# A helical minibinder against a cyanobacterial polyketide cyclase

The target was a polyketide cyclase, or possibly one domain of it, from an unclassified member of the Cyanobacteriota.

Target sequence: MVNSFKLLCVKITLKLEMSINQYSFVTLWKIAAPLQDVWEAIEDSNNLPSWWPAVLSVNTIAEGNADGIGRKEQQTWRGILPYQLSFLIKITSVDYLKSIEFAASGDLEGIGKWTFIDEGNWVTLQHDWQVKTTQQWLNVLTPVLKPLLAWNHDEIMRWGAKGLAQKLSAKLIQY

The site was largely hydrophobic, comprising a helical stretch from Q136 to W151, the loop from I80 to Y83, and the target's N-terminal segment. Our starting binder had 77 residues and three helices.

Starting binder: QSLAENEEEYYEEGYAIMRTFLQRLKASNDPDDPEIKKDFKAKLAAYYKKYNVPEKYRRKLAAHLKVFEDFLRKEAQ

Structure prediction before any mutation:
């Protein structure tokens, strides 16, 4: 039976097949909580630092329209690795209770999307993240660092899943 | 040879070094295997020299590898 160490090595090896300094991640969380509560927790991005340990700060730069489209936020993140990333998030699309799309610029450049699927007894929350790193030291070290950066992302998302479940007093079915 | 061709070779060689390291760790089930670590460090040193990777970036990589190795050690327990 493969233990967690061997499983981690397999996961990291598979991520080495990604292109140069670009990253494409899909994460699925399944959480036994009301759709409205999950939506509000994710949409309330200024409160992310209170429950998602990797989010160090979120500062609103510009308000969006009544639906939240065009909202801009400066965010600072740190995972398990000894560096911080700071980037601007712009909300580009909001489909109430179904999806939130956003663009990133700064230390990360790219696009992301939260998708909310009501499964009845739980919510499936999908996070899509297609970005490239922009800092020179990260890009020079990418050939060796890339699996570590991918692992760092996976740990960040695991922390988020657990934090959300704790915030909502909900069972975390999958993450 | 173009810079793009040298860049691709740089990435492919670096990926191969890391892939070999992880594959050997998986097979050994020991994150502290001295022969695996020695081989990895030797290959990284030759790689740094071949491509003139700046010392400041090498130090950053070493710090990140230490965090990763510590994590692997905990997962193996």
């Amino acid at each position: 039976m493969v233990n967690s160490f061997k499983l981690l090595c397999v996961k990291i090896t598979l991520k080495l097949e990604m292109s140069i300094n670009q990253y494409s991640f899909v994460t699925l969380w399944k959480i036994a909580a009301p759709l409205q509560d999950v939506w509000e927790a994710i949409e309330d991005s200024n409160n992310l630092p209170s429950w998602w340990p990797a989010v160090l700060s979120v500062n609103t730069i510009a308000e969006g329209n009544a639906d939240g489209i065009g909202r801009k936020e400066q965010q600072t993140w740190r995972g398990i690795l000894p560096y911080q990333l700071s980037f601007l998030i712009k909300i580009t699309s909001v489909d109430y209770l179904k999806s939130i799309e956003f663009a990133a610029s700064g230390d990360l450049e790219g696009i992301g999307k939260w998708t909310f699927i009501d499964e009845g007894n739980w919510v499936t929350l999908q996070h899509d993240w297609q970005v490239k790193t922009t800092q020179q030291w990260l890009n020079v070290l990418t050939p060796v660092l890339k699996p570590l950066l991918a692992w760092n992302h996976d740990e960040i998302m695991r922390w988020g899943a657990k934090g959300l479940a704790q915030k909502l007093s909900a069972k975390l079915i999958q993450y | 040879q173009s810079l793009a061709e040298n860049e691709e070779e740089y990435y492919e060689e670096g990926y191969a070094i890391m892939r070999t390291f992880l594959q050997r760790l998986k097979a050994s089930n020991d994150p502290d295997d001295p022969e695996i670590k020695k081989d990895f460090k030797a290959k990284l040193a030759a790689y740094y020299k071949k491509y003139n990777v700046p010392e400041k970036y090498r130090r950053k990589l070493a710090a990140h590898l230490k965090v990763f190795e510590d994590f692997l050690r905990k997962e193996a327990q």

Every structure and effect here came from a structural model, so all are unverified predictions. Each variant was made from the baseline, the best design up to that point, and compared with it. Mutated positions are always the binder's, and the residues they touch are the target's.

## The three helices

We began with L to Y at position 22, F to M at 68 and L to F at 72. L22 had touched I12, F68 had touched I12, L148 and W151, and L72 had touched F5 and L8. The modelled interface deteriorated. The binder shifted, neither new aromatic found a steady partner, and M68 kept only L148 and W151, suggesting a poorer overall fit.

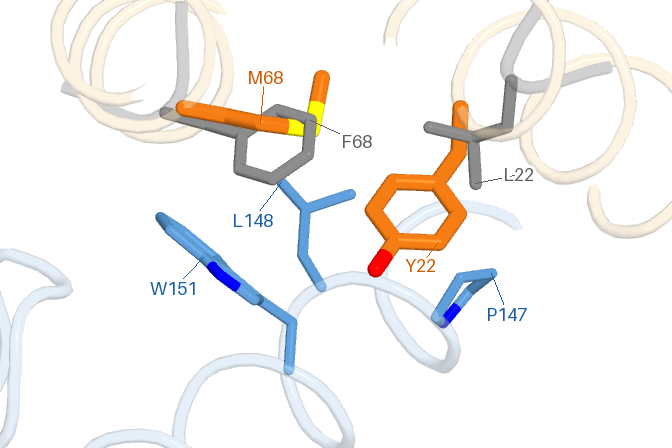
Mutations at 22 and 68 near target P147, L148 and W151, with the old binder overlaid on the new pose (old side chains gray, new orange, target blue). Dashes in these pictures mark polar contacts in a single prediction; some don't hold up in repeat predictions, and the text doesn't count them.

Next came Y to E at position 47, in helix 2, where tyrosine had only grazed P143 and V144. This was computed to be favorable and became the baseline. E47 had no steady partner, but binder L3 gained target V140 and binder Y15 gained target L16. Removing a bulky ring may have let helix 1 settle differently.

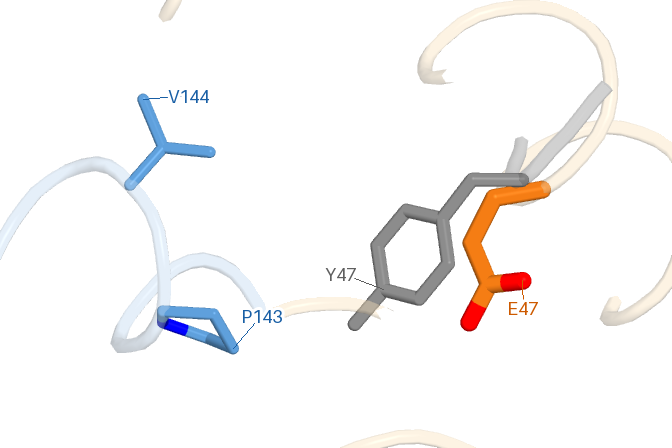
Y to E at position 47, beside target P143 and V144.

We then combined Y to Q at position 15, N to G at 29 and F to H at 71. Y15 had touched L16 through S19 and P143, loop residue N29 had touched N3 and K6, and F71 had touched L8 and W151. The modelled interface was essentially unchanged, so the baseline stayed. Q15 kept P143 and hydrogen-bonded to the L16 backbone, G29 made little contact, and H71 kept W151. Losses may have been offset by a new salt bridge from binder R19 to target E17.

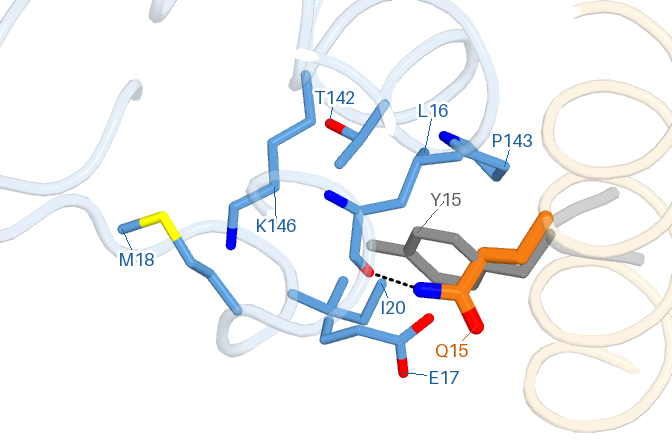
Y to Q at position 15, near target L16, E17, M18 and P143.

Another variant joined N to G at position 29 and F to H at 71 with L to I at 3, where leucine had rested on V140. The modelled interface improved, and all three were carried forward. I3 and G29 barely reached the target, while H71 both packed against W151 and hydrogen-bonded to it. That pairing may have helped, although no mutation was tested alone.

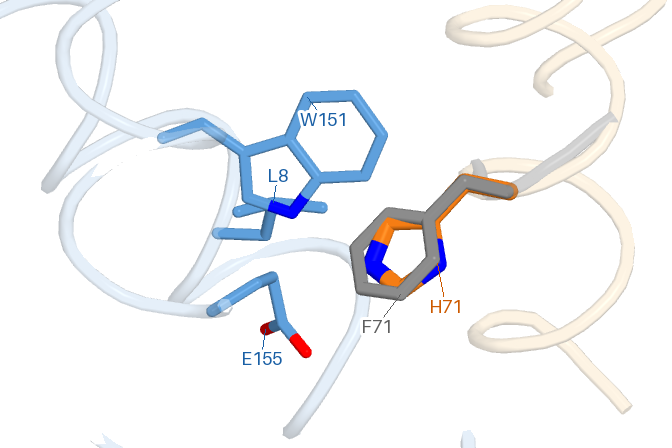
F to H at position 71, near target L8, W151 and E155.

## Helix 1 and its neighbors

We tried Y to I at position 10, where tyrosine had packed against V140 and hydrogen-bonded to its backbone. The modelled interface deteriorated sharply. I10 merely brushed P143. Isoleucine is shorter and has no hydroxyl, so it probably could replace neither the ring's reach nor its bond.

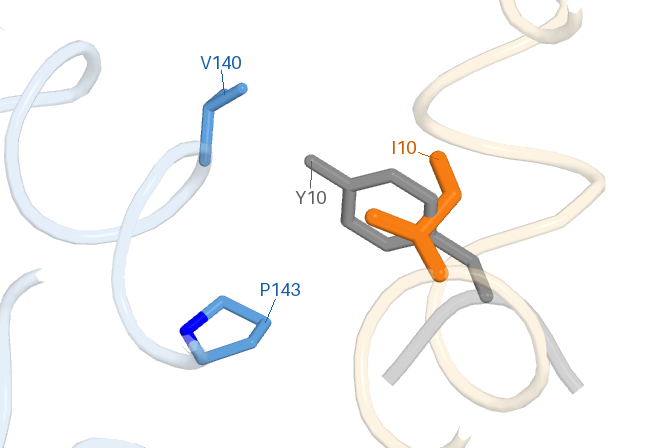
Y to I at position 10, beside target V140 and P143.

Then came Y to F at position 15, L to K at 22 and E to G at 75. Y15 had hydrogen-bonded to the backbone of E17 and S19, L22 had touched I12, and E75 had bonded to S4. The computed effect was neutral, and the variant was set aside. In a shifted pose, F15 met P147, while K22 and G75 lacked steady partners. Binder Y10 moved its hydrogen bond to the backbone of target T142, perhaps compensating.

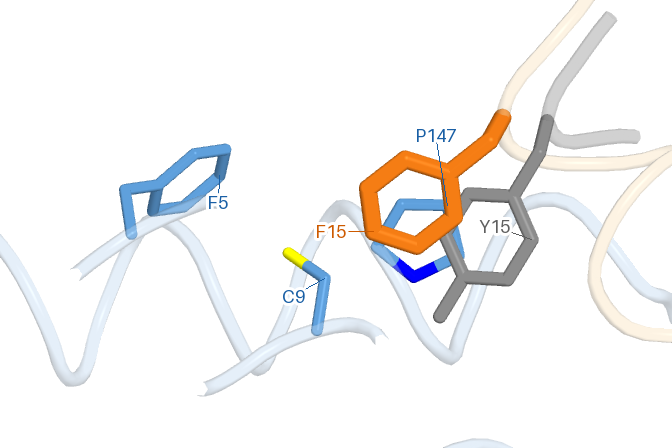
Y to F at position 15, with target F5, C9 and P147 and the old binder overlaid on the new pose.

Y to F at position 15 was also combined with K to N at 26 and Y to R at 57. K26 had touched K6, C9 and V10, and Y57 had bonded to Q136 and covered W137, V140 and L141. This was computed to be strongly unfavorable. F15 touched T142 and P143, N26 lost V10, and R57 lost L141 and the Q136 bond. A charge on this hydrophobic patch was a plausible culprit, though not an isolated one.

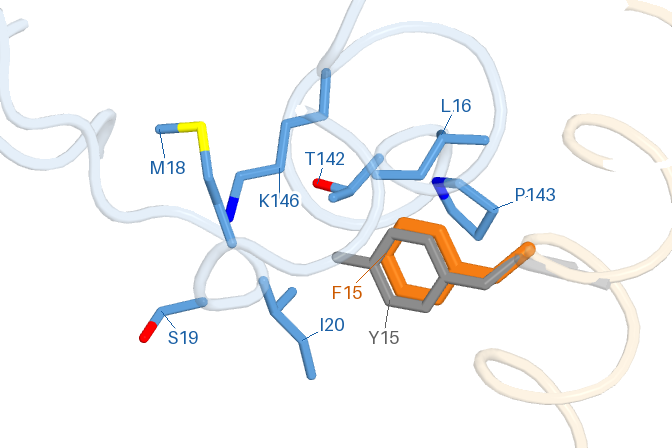
Y to F at position 15, near target L16, S19, T142 and P143.

We next made R to Q at position 19, D to G at 30 and E to I at 75. R19 had touched L16, D30 had grazed F5, and E75 had bonded to S4. A large deterioration of the modelled interface followed. Q19 and G30 kept their predecessors' contacts, while I75 traded the S4 bonds for packing against F5 and L8, and binder H71 lost its bond to target W151. Since glycine at 75 had been tolerated, losing S4 seemed an incomplete explanation.

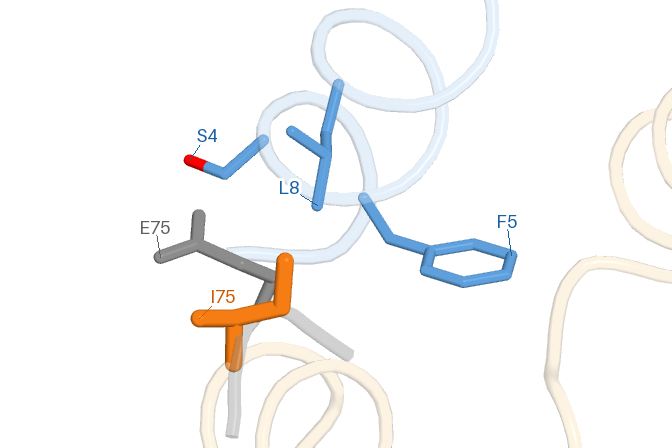
E to I at position 75, beside target S4, F5 and L8.

## Helix 3 and the hydrophobic patch

One variant combined Y to N at position 15, Y to W at 57 and L to K at 61. Y15 had lain by L16 and P143, Y57 over W137, and L61 against L141, V144 and L145. The result was computed to be highly unfavorable. The model could not place the binder reliably, leaving no contacts to interpret, although burying lysine among three aliphatic residues would be expected to be costly.

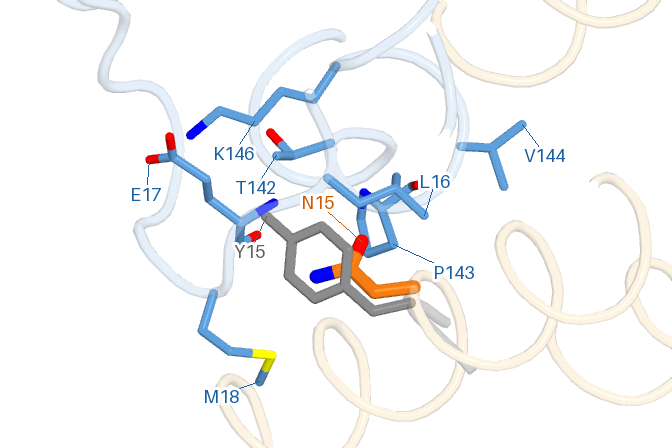
Y to N at position 15, overlaid on the earlier pose near target L16, E17 and P143.

We moved to H to E at position 64, L to I at 72 and E to M at 75. H64 had nestled among L81, P82, Y83, W137 and L145, L72 had touched F5 and L8, and E75 had bonded to S4. Here the modelled interface deteriorated. E64 lost L81, I72 lost L8, and M75 packed against S4, F5 and L8 without hydrogen bonds. The nonpolar pocket may have disfavored a carboxylate.

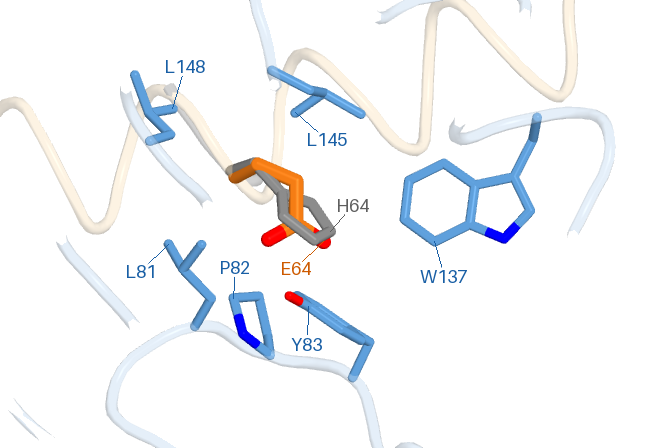
H to E at position 64, among target L81, P82, Y83, W137 and L145.

H to L at position 64 was tested alone, in that same pocket. The modelled interface held steady, and histidine stayed. Leucine touched the same five residues, suggesting that filling the space mattered more than histidine's polar atoms.

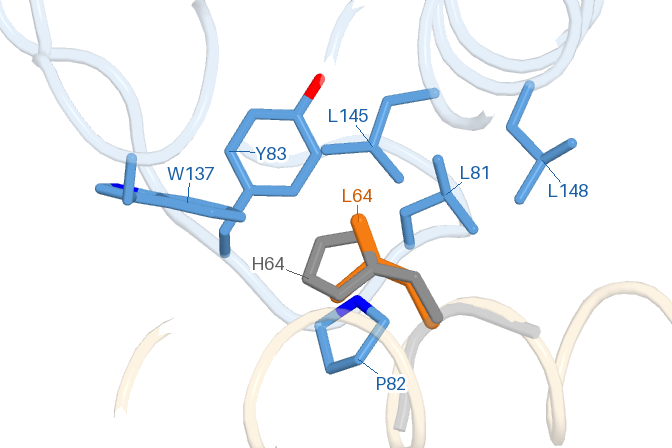
H to L at position 64, among target L81, P82, Y83, W137 and L145.

Next were R to Y at position 19, V to F at 53 and F to M at 68. R19 had touched L16, loop residue V53 had touched V140, and F68 had touched I12, L148 and W151. The modelled interface deteriorated severely. No trustworthy pose emerged, so the cause remained unclear, though both variants with methionine at 68 had now fared poorly.

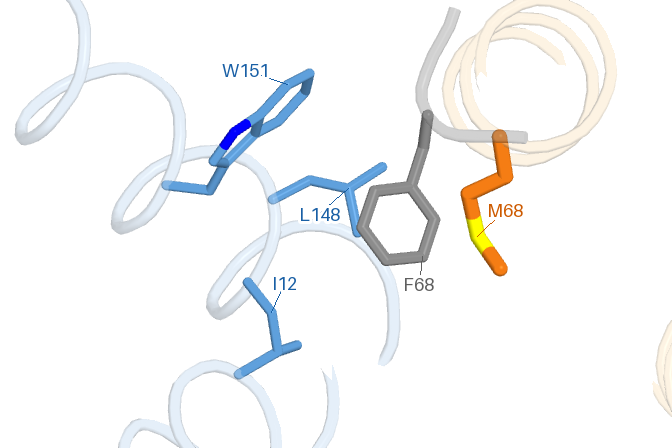
F to M at position 68, overlaid on the earlier pose near target I12, L148 and W151.

## Along the target's N-terminal segment

E to R at position 75 replaced the glutamate that had bonded to S4 and touched F5. This was computed to be neutral and was not kept. R75 retained the backbone hydrogen bond and added L8, so the sign of the charge apparently mattered little.

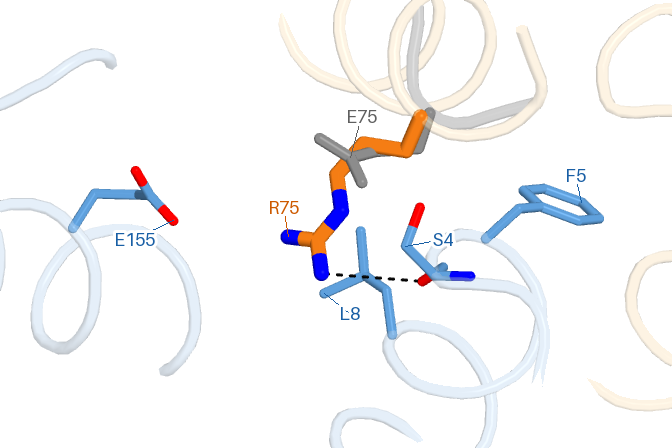
E to R at position 75, near target S4, F5, L8 and E155.

We also tried L to Y at position 25, P to A at 31 and F to Y at 68. L25 had grazed F5 and C9, P31 had rested on F5, and F68 on I12, L148 and W151. The combination was computed to be unfavorable. Y25 reached F5, A31 lost it, and Y68 exchanged I12 for L8. The added hydroxyl may have suited these nonpolar surroundings poorly, but its effect could not be separated.

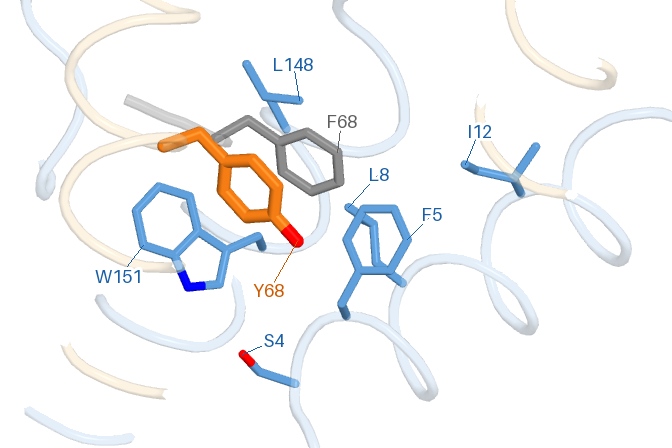
F to Y at position 68, near target L8, I12, L148 and W151.

Another variant carried Y to E at position 11, Y to Q at 15 and L to K at 72. Y11 had touched I20 and P143 and bonded to the N139 backbone, Y15 had touched L16 through S19 and P143, and L72 had touched F5 and L8. The modelled interface improved, and these mutations were kept. The pose shifted, with E11 and Q15 both against I20 and P143, and K72 without a steady partner. Binder L22 moved from target I12 to P147. Together, the mutations may have let helix 1 sit better on the target's helical stretch.

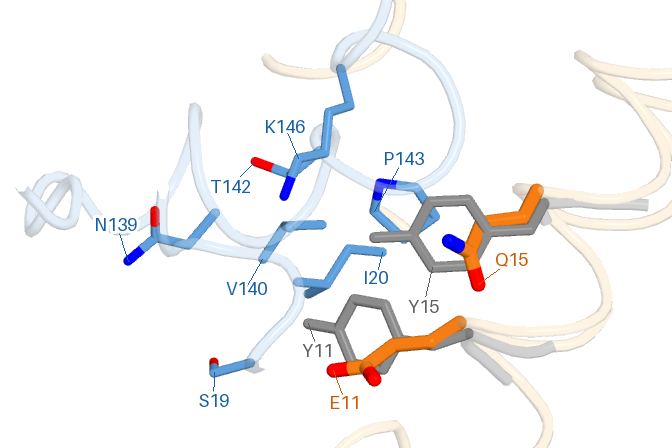
Y to E at position 11 and Y to Q at 15, near target I20, N139 and P143.

## The whole interface

That variant was the best overall, with a confidently predicted interface computed to be far more favorable than the starting one.

Final binder: QSIAENEEEYEEEGQAIMRTFLQRLKASGDPDDPEIKKDFKAKLAAEYKKYNVPEKYRRKLAAHLKVFEDHKRKEAQ

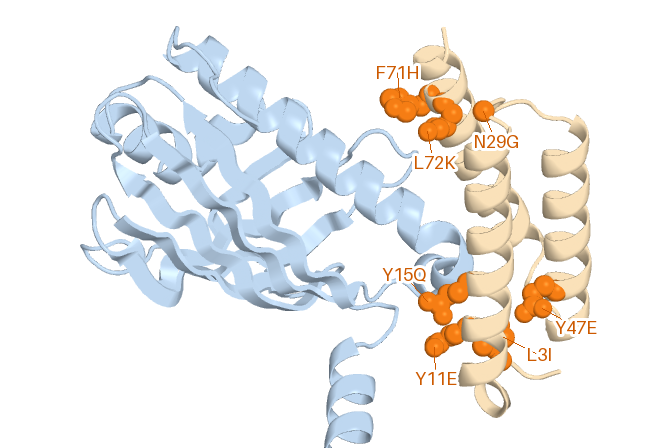
The final complex, with the target pale blue, the binder pale orange and the side chains that differ from the start as orange spheres.

The predictions favored a binder centered on the target's hydrophobic stretch from W137 to W151. The clearest preference was tyrosine at binder position 10, offering a ring and a hydrogen bond to the target's backbone. Helix 3 supplied Y57 and L61 over target W137 through L145, histidine or leucine at 64 in the pocket by target P82, and F68 and H71 against target W151.

At the edges, the predictions favored glutamate at binder position 47 and accommodated polar residues at 11, 15 and 72, while most contacts with the target's N-terminal segment appeared dispensable. They argued against isoleucine at binder position 10 and, less firmly because those mutations came in groups, against charges at 57, 61 or 64 and against replacing F68.